A nanobody against a Syntrophothermus putative Se/S carrier protein-like domain

The starting design is a nanobody (VHH) that lies against helices and adjoining loops of a putative Se/S carrier protein-like domain-containing protein from Syntrophothermus. All structures and effects described here are computed predictions, untested by experiment.

Target sequence: MEEVDWYVLFPNHHEGLRLYRKLQVHGISCTIAPTPRAVSCCCGISLVVPAEAVDEVKAVAETVQVKVEGIVPVAKRKQWKYRSS

Starting nanobody: QVQLQESGGGLVQAGGSLRLSCAASGSISSFNILGWYRQAPGKQRELVAVIFRGALDYADSVKGRFTISRDNAKNTVYLQMDSLRPEDTAVYYCNAYNFRGGSQRYWGQGTQVTVSS

Predicted complex (target, then binder):
């Protein structure tokens, strides 16, 4: 299986932070991260979520009426230990 | 197929209270998300309160005044509305949502709440 992180994309910071807070209320794991440059939407923040949570994240976003531009897989960065350089 | 029926709406003076009930024709424990929405004339339907993963959450405009709860034995979801304001005037809708196994969302027909000044 490809190792991917799932990125939730937003039109602006307000929508991203709003969904982040709602996911925290419901105990859904997510991490605020910069939007990857490989993704062509506007610069800003994204949320990284586990693959198993993607359906719950979609459901929460619909329920709390947060605008989401998309939820996309992005290849994980390689470890930056002794060999990545 | 699950049917939802709201009751408890009506006319109330500002500062008053109402309790809305949403009776389900089936088990509400099978739904992932239970909630209340409202729609005022000319506005989009908005979330008021939700139960998901055992946590309760509310729209900022109703926090501290409204309380969502459930009674699984009666297959009923409640919305206790206290300190009502004219801005709370809307049709209130119960919603039950199961996003797993084919995504099923059910709405009630709505109950009118009117808050007079």
């Amino acid at each position: 299986m490809e190792e991917v992180d799932w990125y939730v994309l937003f039109p602006n910071h307000h929508e991203g932070l709003r969904l982040y807070r709602k996911l925290q209320v419901h105990g859904i794991s997510c991490t605020i991260a910069p939007t990857p440059r490989a993704v062509s939407c506007c610069c800003g923040i994204s949320l990284v979520v586990p693959a198993e949570a993607v359906d719950e994240v979609k459901a929460v976003a619909e329920t709390v009426q947060v605008k989401v531009e998309g939820i996309v897989p992005v290849a994980k960065r390689k470890q930056w230990k002794y060999r990545s350089s | 197929q699950v049917q939802l029926q709201e009751s408890g709406g009506g006319l109330v003076q500002a500062g008053g209270s109402l309790r809305l009930s949403c009776a389900a024709s089936g088990s509400i424990s099978s739904f992932n998300i239970l909630g209340w929405y409202r729609q005022a004339p000319g506005k989009q339907r908005e979330l008021v309160a939700v139960i998901f993963r055992g946590a309760l959450d509310y729209a900022d405009s109703v926090k501290g005044r409204f309380t969502i709860s459930r009674d699984n034995a009666k297959n009923t979801v409640y919305l206790q509305m206290d300190s009502l304001r004219p801005e709370d005037t809307a049709v209130y809708y119960c919603n039950a949502y199961n996003f797993r196994g084919g995504s099923q969302r059910y709405w009630g027909q709505g109950t009118q709440v009117t808050v007079s000044s």

Numbering is sequential along each chain, with no antibody scheme. The nanobody's CDR2 covers target Lys22 and Val25 through Ile28, and also reaches Glu56 and Val60. CDR3 meets the helical stretch from target Asp55 to Glu62, while framework residues Tyr37, Arg45 and Leu47 hold target Thr63 through Gln65. This design is the first running best, against which mutants are built and compared.

The first mutant combines Ile33 to Gly in CDR1 with Leu56 to Ile in CDR2, and predicted affinity is much lower. Ile33 rests on target Ala59, while Leu56 only grazes target Val25. The mutant cannot be placed reliably. Losing the Ile33 side chain is a plausible cause, but the two mutations are not separated.

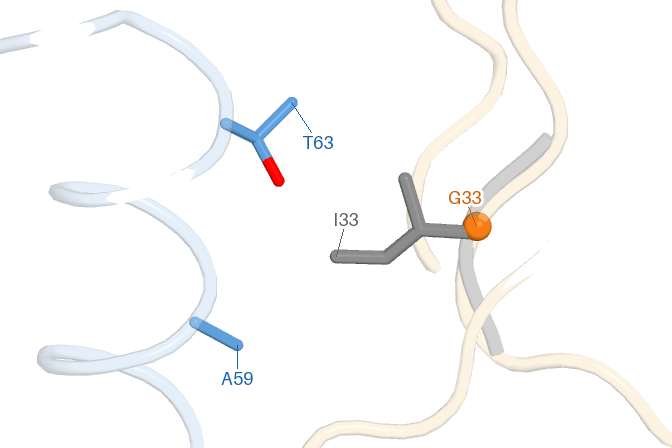
Ile33 to Gly, laid onto the earlier pose near target Ala59 and Thr63, with the old side chain gray, the new one orange and target residues blue. Each close-up shows one of several predicted models, with close polar atoms joined by dashes; only those that persist from model to model count as bonds in the text.

Tyr97 to Lys, in CDR3, is predicted to be strongly deleterious. The tyrosine lies against target Ala59 and hydrogen bonds to Glu62. Lysine might seem a natural partner for that glutamate, yet no dependable binding mode emerges.

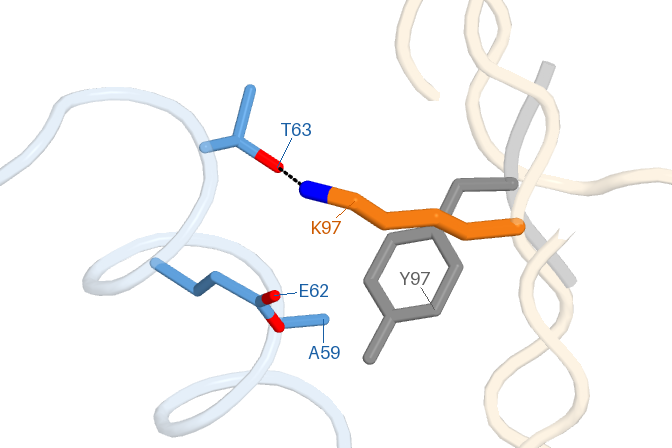
Tyr97 to Lys, with target Ala59, Glu62 and Thr63.

Pairing Tyr97 to Arg with Phe99 to Tyr, also in CDR3, is predicted to weaken binding. Phe99 sits against target Asp55, Glu56 and Ala59, so both mutations disturb the same helix face. The resulting pose is too uncertain to say which matters more.

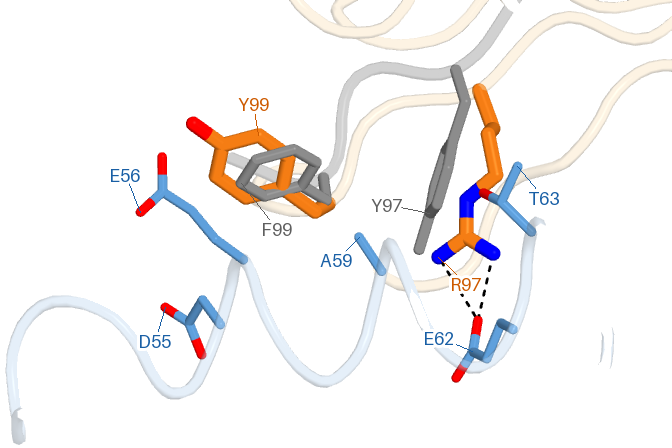
Tyr97 to Arg and Phe99 to Tyr, with target Asp55, Glu56, Ala59, Glu62 and Thr63.

With Phe31 to Leu in CDR1 and Phe99 to Leu, predicted affinity is higher. Position 31 has no stable target contact before or after, and Leu99 keeps only the contact with target Glu56. The nanobody's Arg100 also loses its salt bridge to Glu56, and Arg53 its packing against target His26. These losses do not explain the gain, but both leucines carry forward in the new running best.

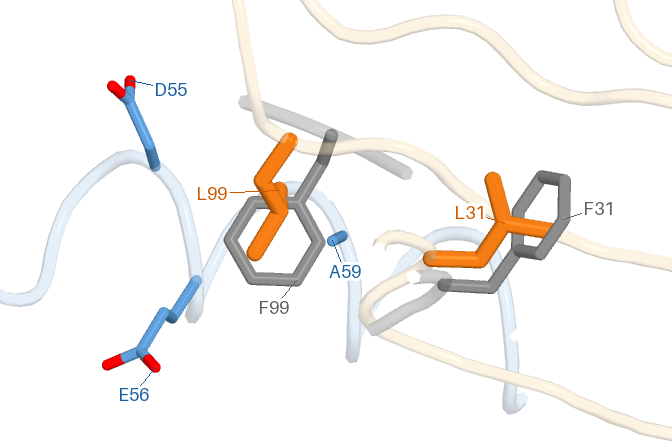
Phe31 to Leu and Phe99 to Leu, with target Asp55, Glu56 and Ala59.

Next come Tyr97 to Leu and Arg105 to Leu in CDR3, together predicted to weaken binding greatly. In the running best, both original residues lean on target Glu62, with Tyr97 also hydrogen bonding to it and touching Ala59. The mutant has no clear pose, perhaps because leucines offer the carboxylate no polar partner.

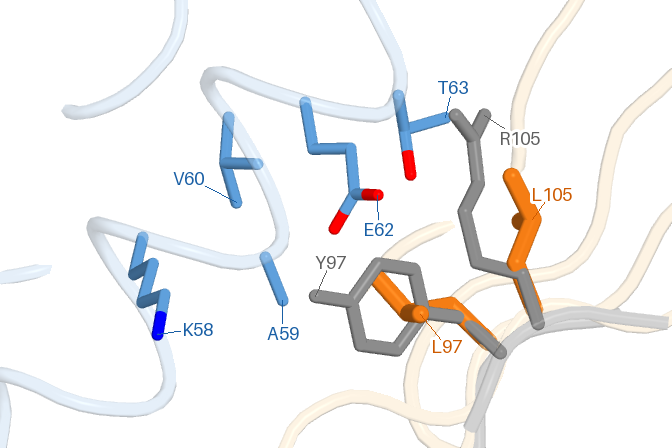
Tyr97 to Leu and Arg105 to Leu, with target Ala59, Glu62 and Thr63.

Tyr97 to Lys, now on the Leu31/Leu99 background, gives much lower predicted affinity. The ring's contacts with target Ala59 and Glu62 are given up, and the model finds no convincing replacement.

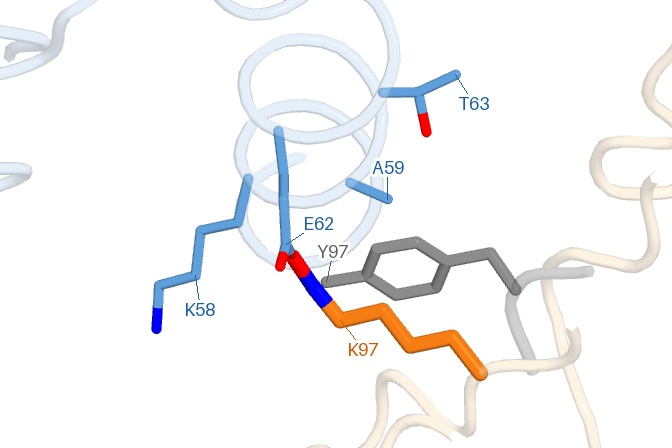
Tyr97 to Lys, with target Lys58, Ala59, Glu62 and Thr63.

Tyr97 to Trp with Arg105 to His is predicted to be highly deleterious. Tryptophan is aromatic but bulkier than tyrosine, and histidine is shorter than arginine and mostly uncharged. Either could upset the fit around target Glu62, though the placement is too doubtful to tell.

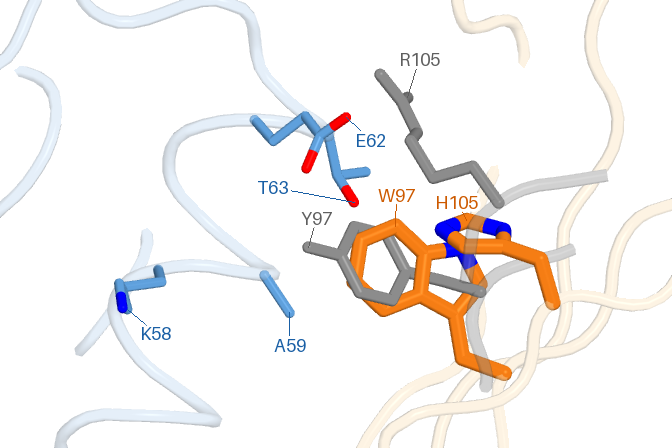
Tyr97 to Trp and Arg105 to His, with target Ala59, Glu62 and Thr63.

For Tyr97 to Asp, predicted affinity is far lower. No trustworthy pose results. A short acid would plausibly cover target Ala59 poorly and repel Glu62.

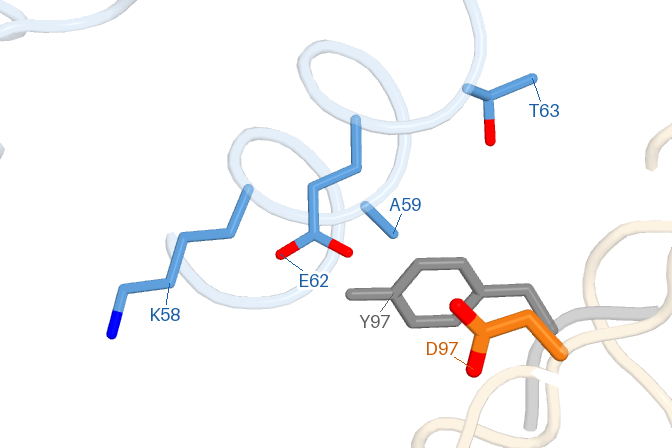
Tyr97 to Asp, laid onto the earlier pose near target Ala59, Glu62 and Thr63.

Phe52 to Tyr in CDR2, together with Arg105 to Asn, is predicted to weaken binding sharply. Tyr52 keeps the phenylalanine's contacts with target His26, Ile28, Glu56 and Val60, and adds a hydrogen bond to Glu56. However, Asn105 loses touch with Glu62, and the nanobody's Arg53 loses its contact with Ile28 and its bond to the His26 backbone. An added hydrogen bond evidently does not guarantee a net gain.

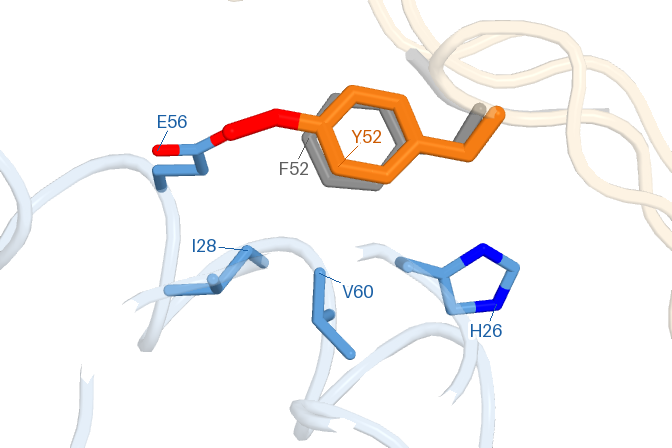
Phe52 to Tyr, with target His26, Ile28, Glu56 and Val60.

The combination of Val50 to Tyr in CDR2 and Leu99 to His is predicted to be about neutral. Val50 touches only target Thr63, whereas tyrosine also reaches Val64 and hydrogen bonds to His26. The nanobody's Arg105 gains bonds to target Thr63 and the Ala59 backbone. In exchange, His99 leaves Glu56, Tyr97 loses its bond to Glu62, and CDR2 Ala55 and Asp57 lose packing against His26 and Val25. The changes seem to cancel, and neither mutation is kept.

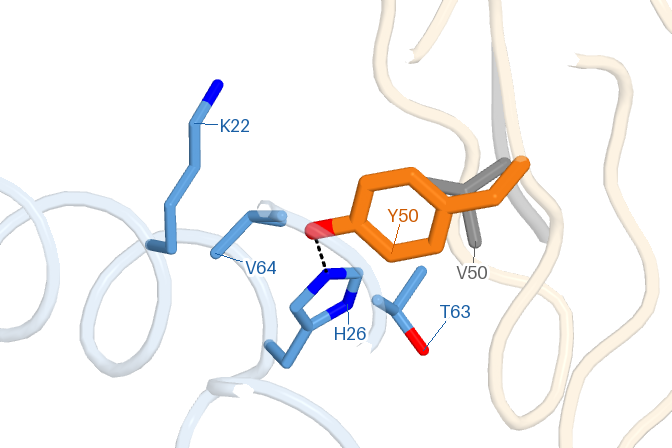
Val50 to Tyr, with target Lys22, His26, Thr63 and Val64.

Arg53 to Glu, in CDR2, is predicted to be severely deleterious. The arginine hydrogen bonds to the backbone of target His26 and Gly27, lies on Ile28 and forms a salt bridge with Glu56. The mutant has no settled pose, probably because glutamate cannot donate those bonds and would face a like charge.

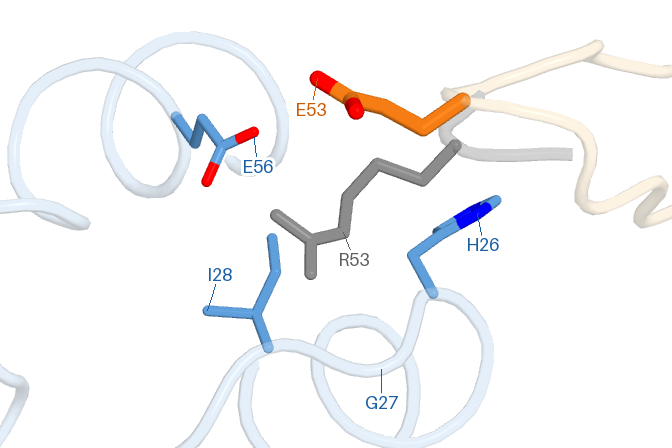
Arg53 to Glu, laid onto the earlier pose near target His26, Gly27, Ile28 and Glu56.

Tyr97 to Arg alone leaves predicted affinity much lower. The model cannot position this mutant with any certainty, so a positive charge near target Glu62 seems insufficient by itself to replace the tyrosine's contacts.

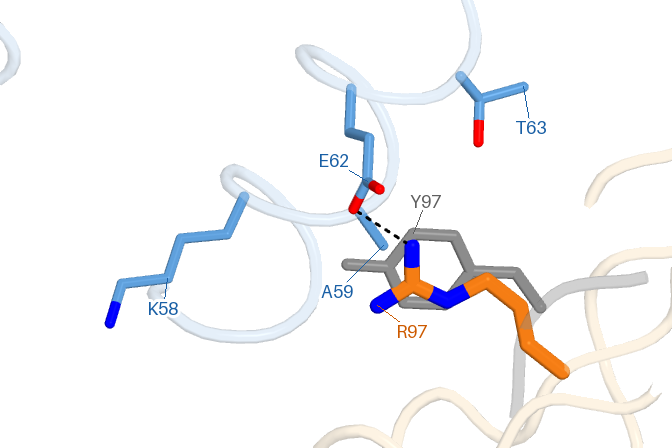
Tyr97 to Arg, with target Lys58, Ala59, Glu62 and Thr63.

Tyr97 to Lys with Ser103 to Ile, both in CDR3, is predicted to strengthen binding. Lys97 lies along target Glu62, forms a salt bridge with it and hydrogen bonds to Thr63. Ser103 had no lasting contact, but isoleucine nestles against target Lys58 and Ala59. Since Lys97 alone is predicted to be deleterious on this same background, Ile103 makes the difference, perhaps by supplying packing that left with the tyrosine ring. Ile103 is not tried alone, so the lysine's own contribution is unknown. The pair enters the running best.

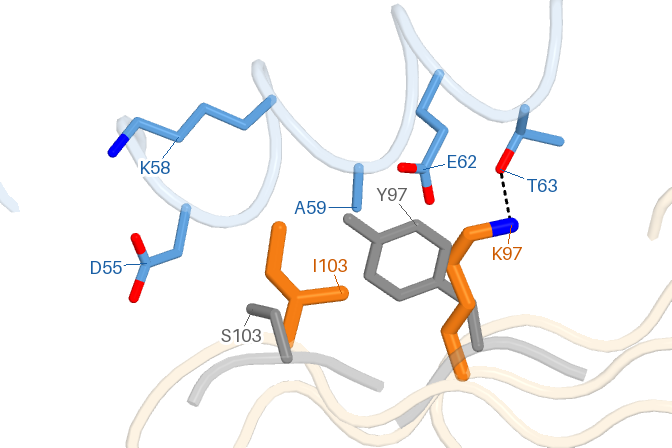
Tyr97 to Lys and Ser103 to Ile, with target Lys58, Ala59, Glu62 and Thr63.

After Ile103 to Val, predicted affinity is lower. Valine still touches target Ala59 but no longer Lys58, suggesting that isoleucine's extra carbon provides useful reach.

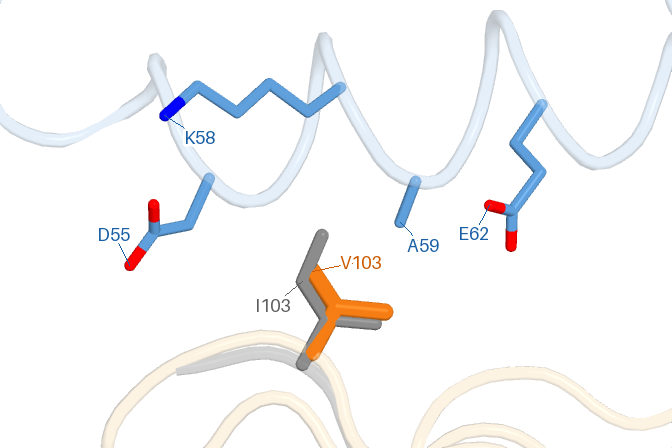
Ile103 to Val, with target Asp55, Lys58, Ala59 and Glu62.

Leu56 to Pro plus Asp57 to Glu, in CDR2, is predicted to weaken binding substantially. Glu57 retains the salt bridge to target Lys22 and trades contact with Val25 for packing and a hydrogen bond at His26. Pro56 loses the leucine's faint touch on Val25. Nearby, the nanobody's Ala55 leaves Val25 and His26, and Arg53 leaves Ile28. Either proline's rigidity or the longer acid could be displacing the loop.

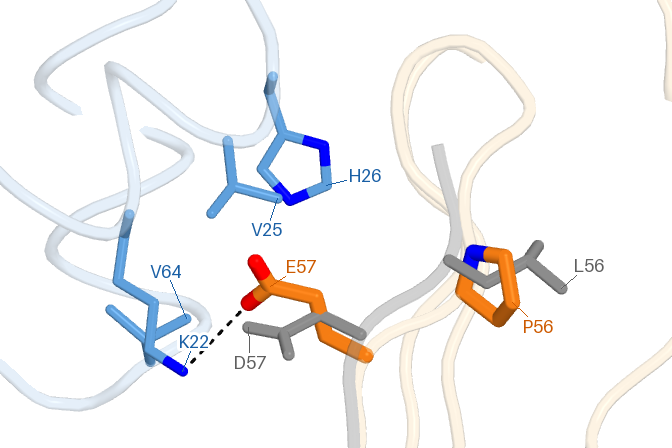
Leu56 to Pro and Asp57 to Glu, with target Lys22, Val25, His26 and Val64.

Phe52 to Val is predicted to be beneficial. Valine gives up target Ile28 and Glu56, but keeps the backbone hydrogen bond to His26 and the packing against His26 and Val60. The nanobody's Arg53 loses its bond to the His26 backbone, and Ala55 its contact with Val25. Meanwhile, Ile33 gains target Val60 and Thr63, and Tyr37 settles against Thr63, so the smaller side chain may let the surfaces sit closer. Val52 is kept.

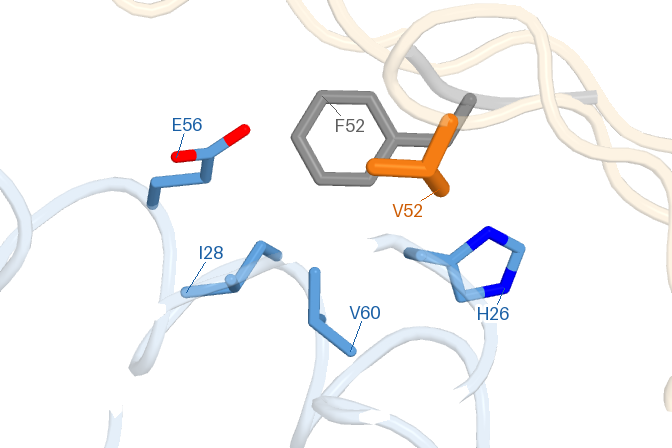
Phe52 to Val, with target His26, Ile28, Glu56 and Val60.

That makes the overall best the design with Phe31 to Leu, Phe52 to Val, Tyr97 to Lys, Phe99 to Leu and Ser103 to Ile. Its predicted affinity is far higher than at the start, and its interface is modelled with confidence.

Final nanobody: QVQLQESGGGLVQAGGSLRLSCAASGSISSLNILGWYRQAPGKQRELVAVIVRGALDYADSVKGRFTISRDNAKNTVYLQMDSLRPEDTAVYYCNAKNLRGGIQRYWGQGTQVTVSS

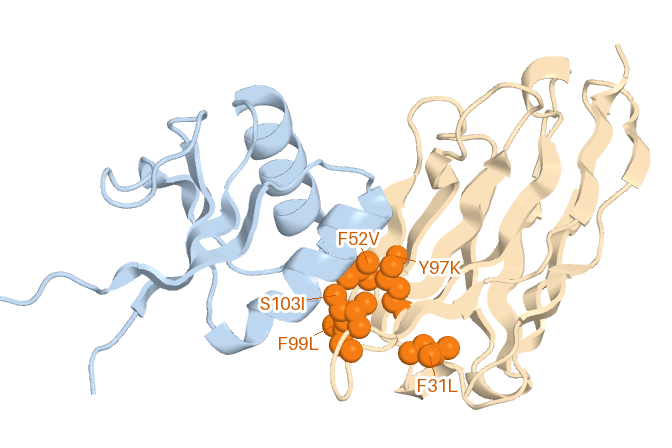
The whole final complex, with the target pale blue, the nanobody pale orange and the side chains that differ from the start as orange spheres.

For this target, the predictions favor hydrophobic cover on the helix from Lys58 to Val64, supplied by the nanobody's Ile33, Leu47, Val50, Val52 and Ile103. Position 52 does better with a compact side chain than with phenylalanine, and position 103 with one long enough to reach Lys58. The favored design also matches charges, with Arg53 at target Glu56, Asp57 at Lys22, and Lys97 and Arg105 at Glu62. Framework Tyr37, Arg45 and Leu47 retain hydrogen bonds to target Thr63 and Gln65.

The predictions argue against acids at nanobody positions 53 and 97, and against replacing Tyr97 without supporting packing such as Ile103 provides. Gly33, Pro56, Glu57 and replacements of Arg105 also look risky, although each is seen only alongside another mutation.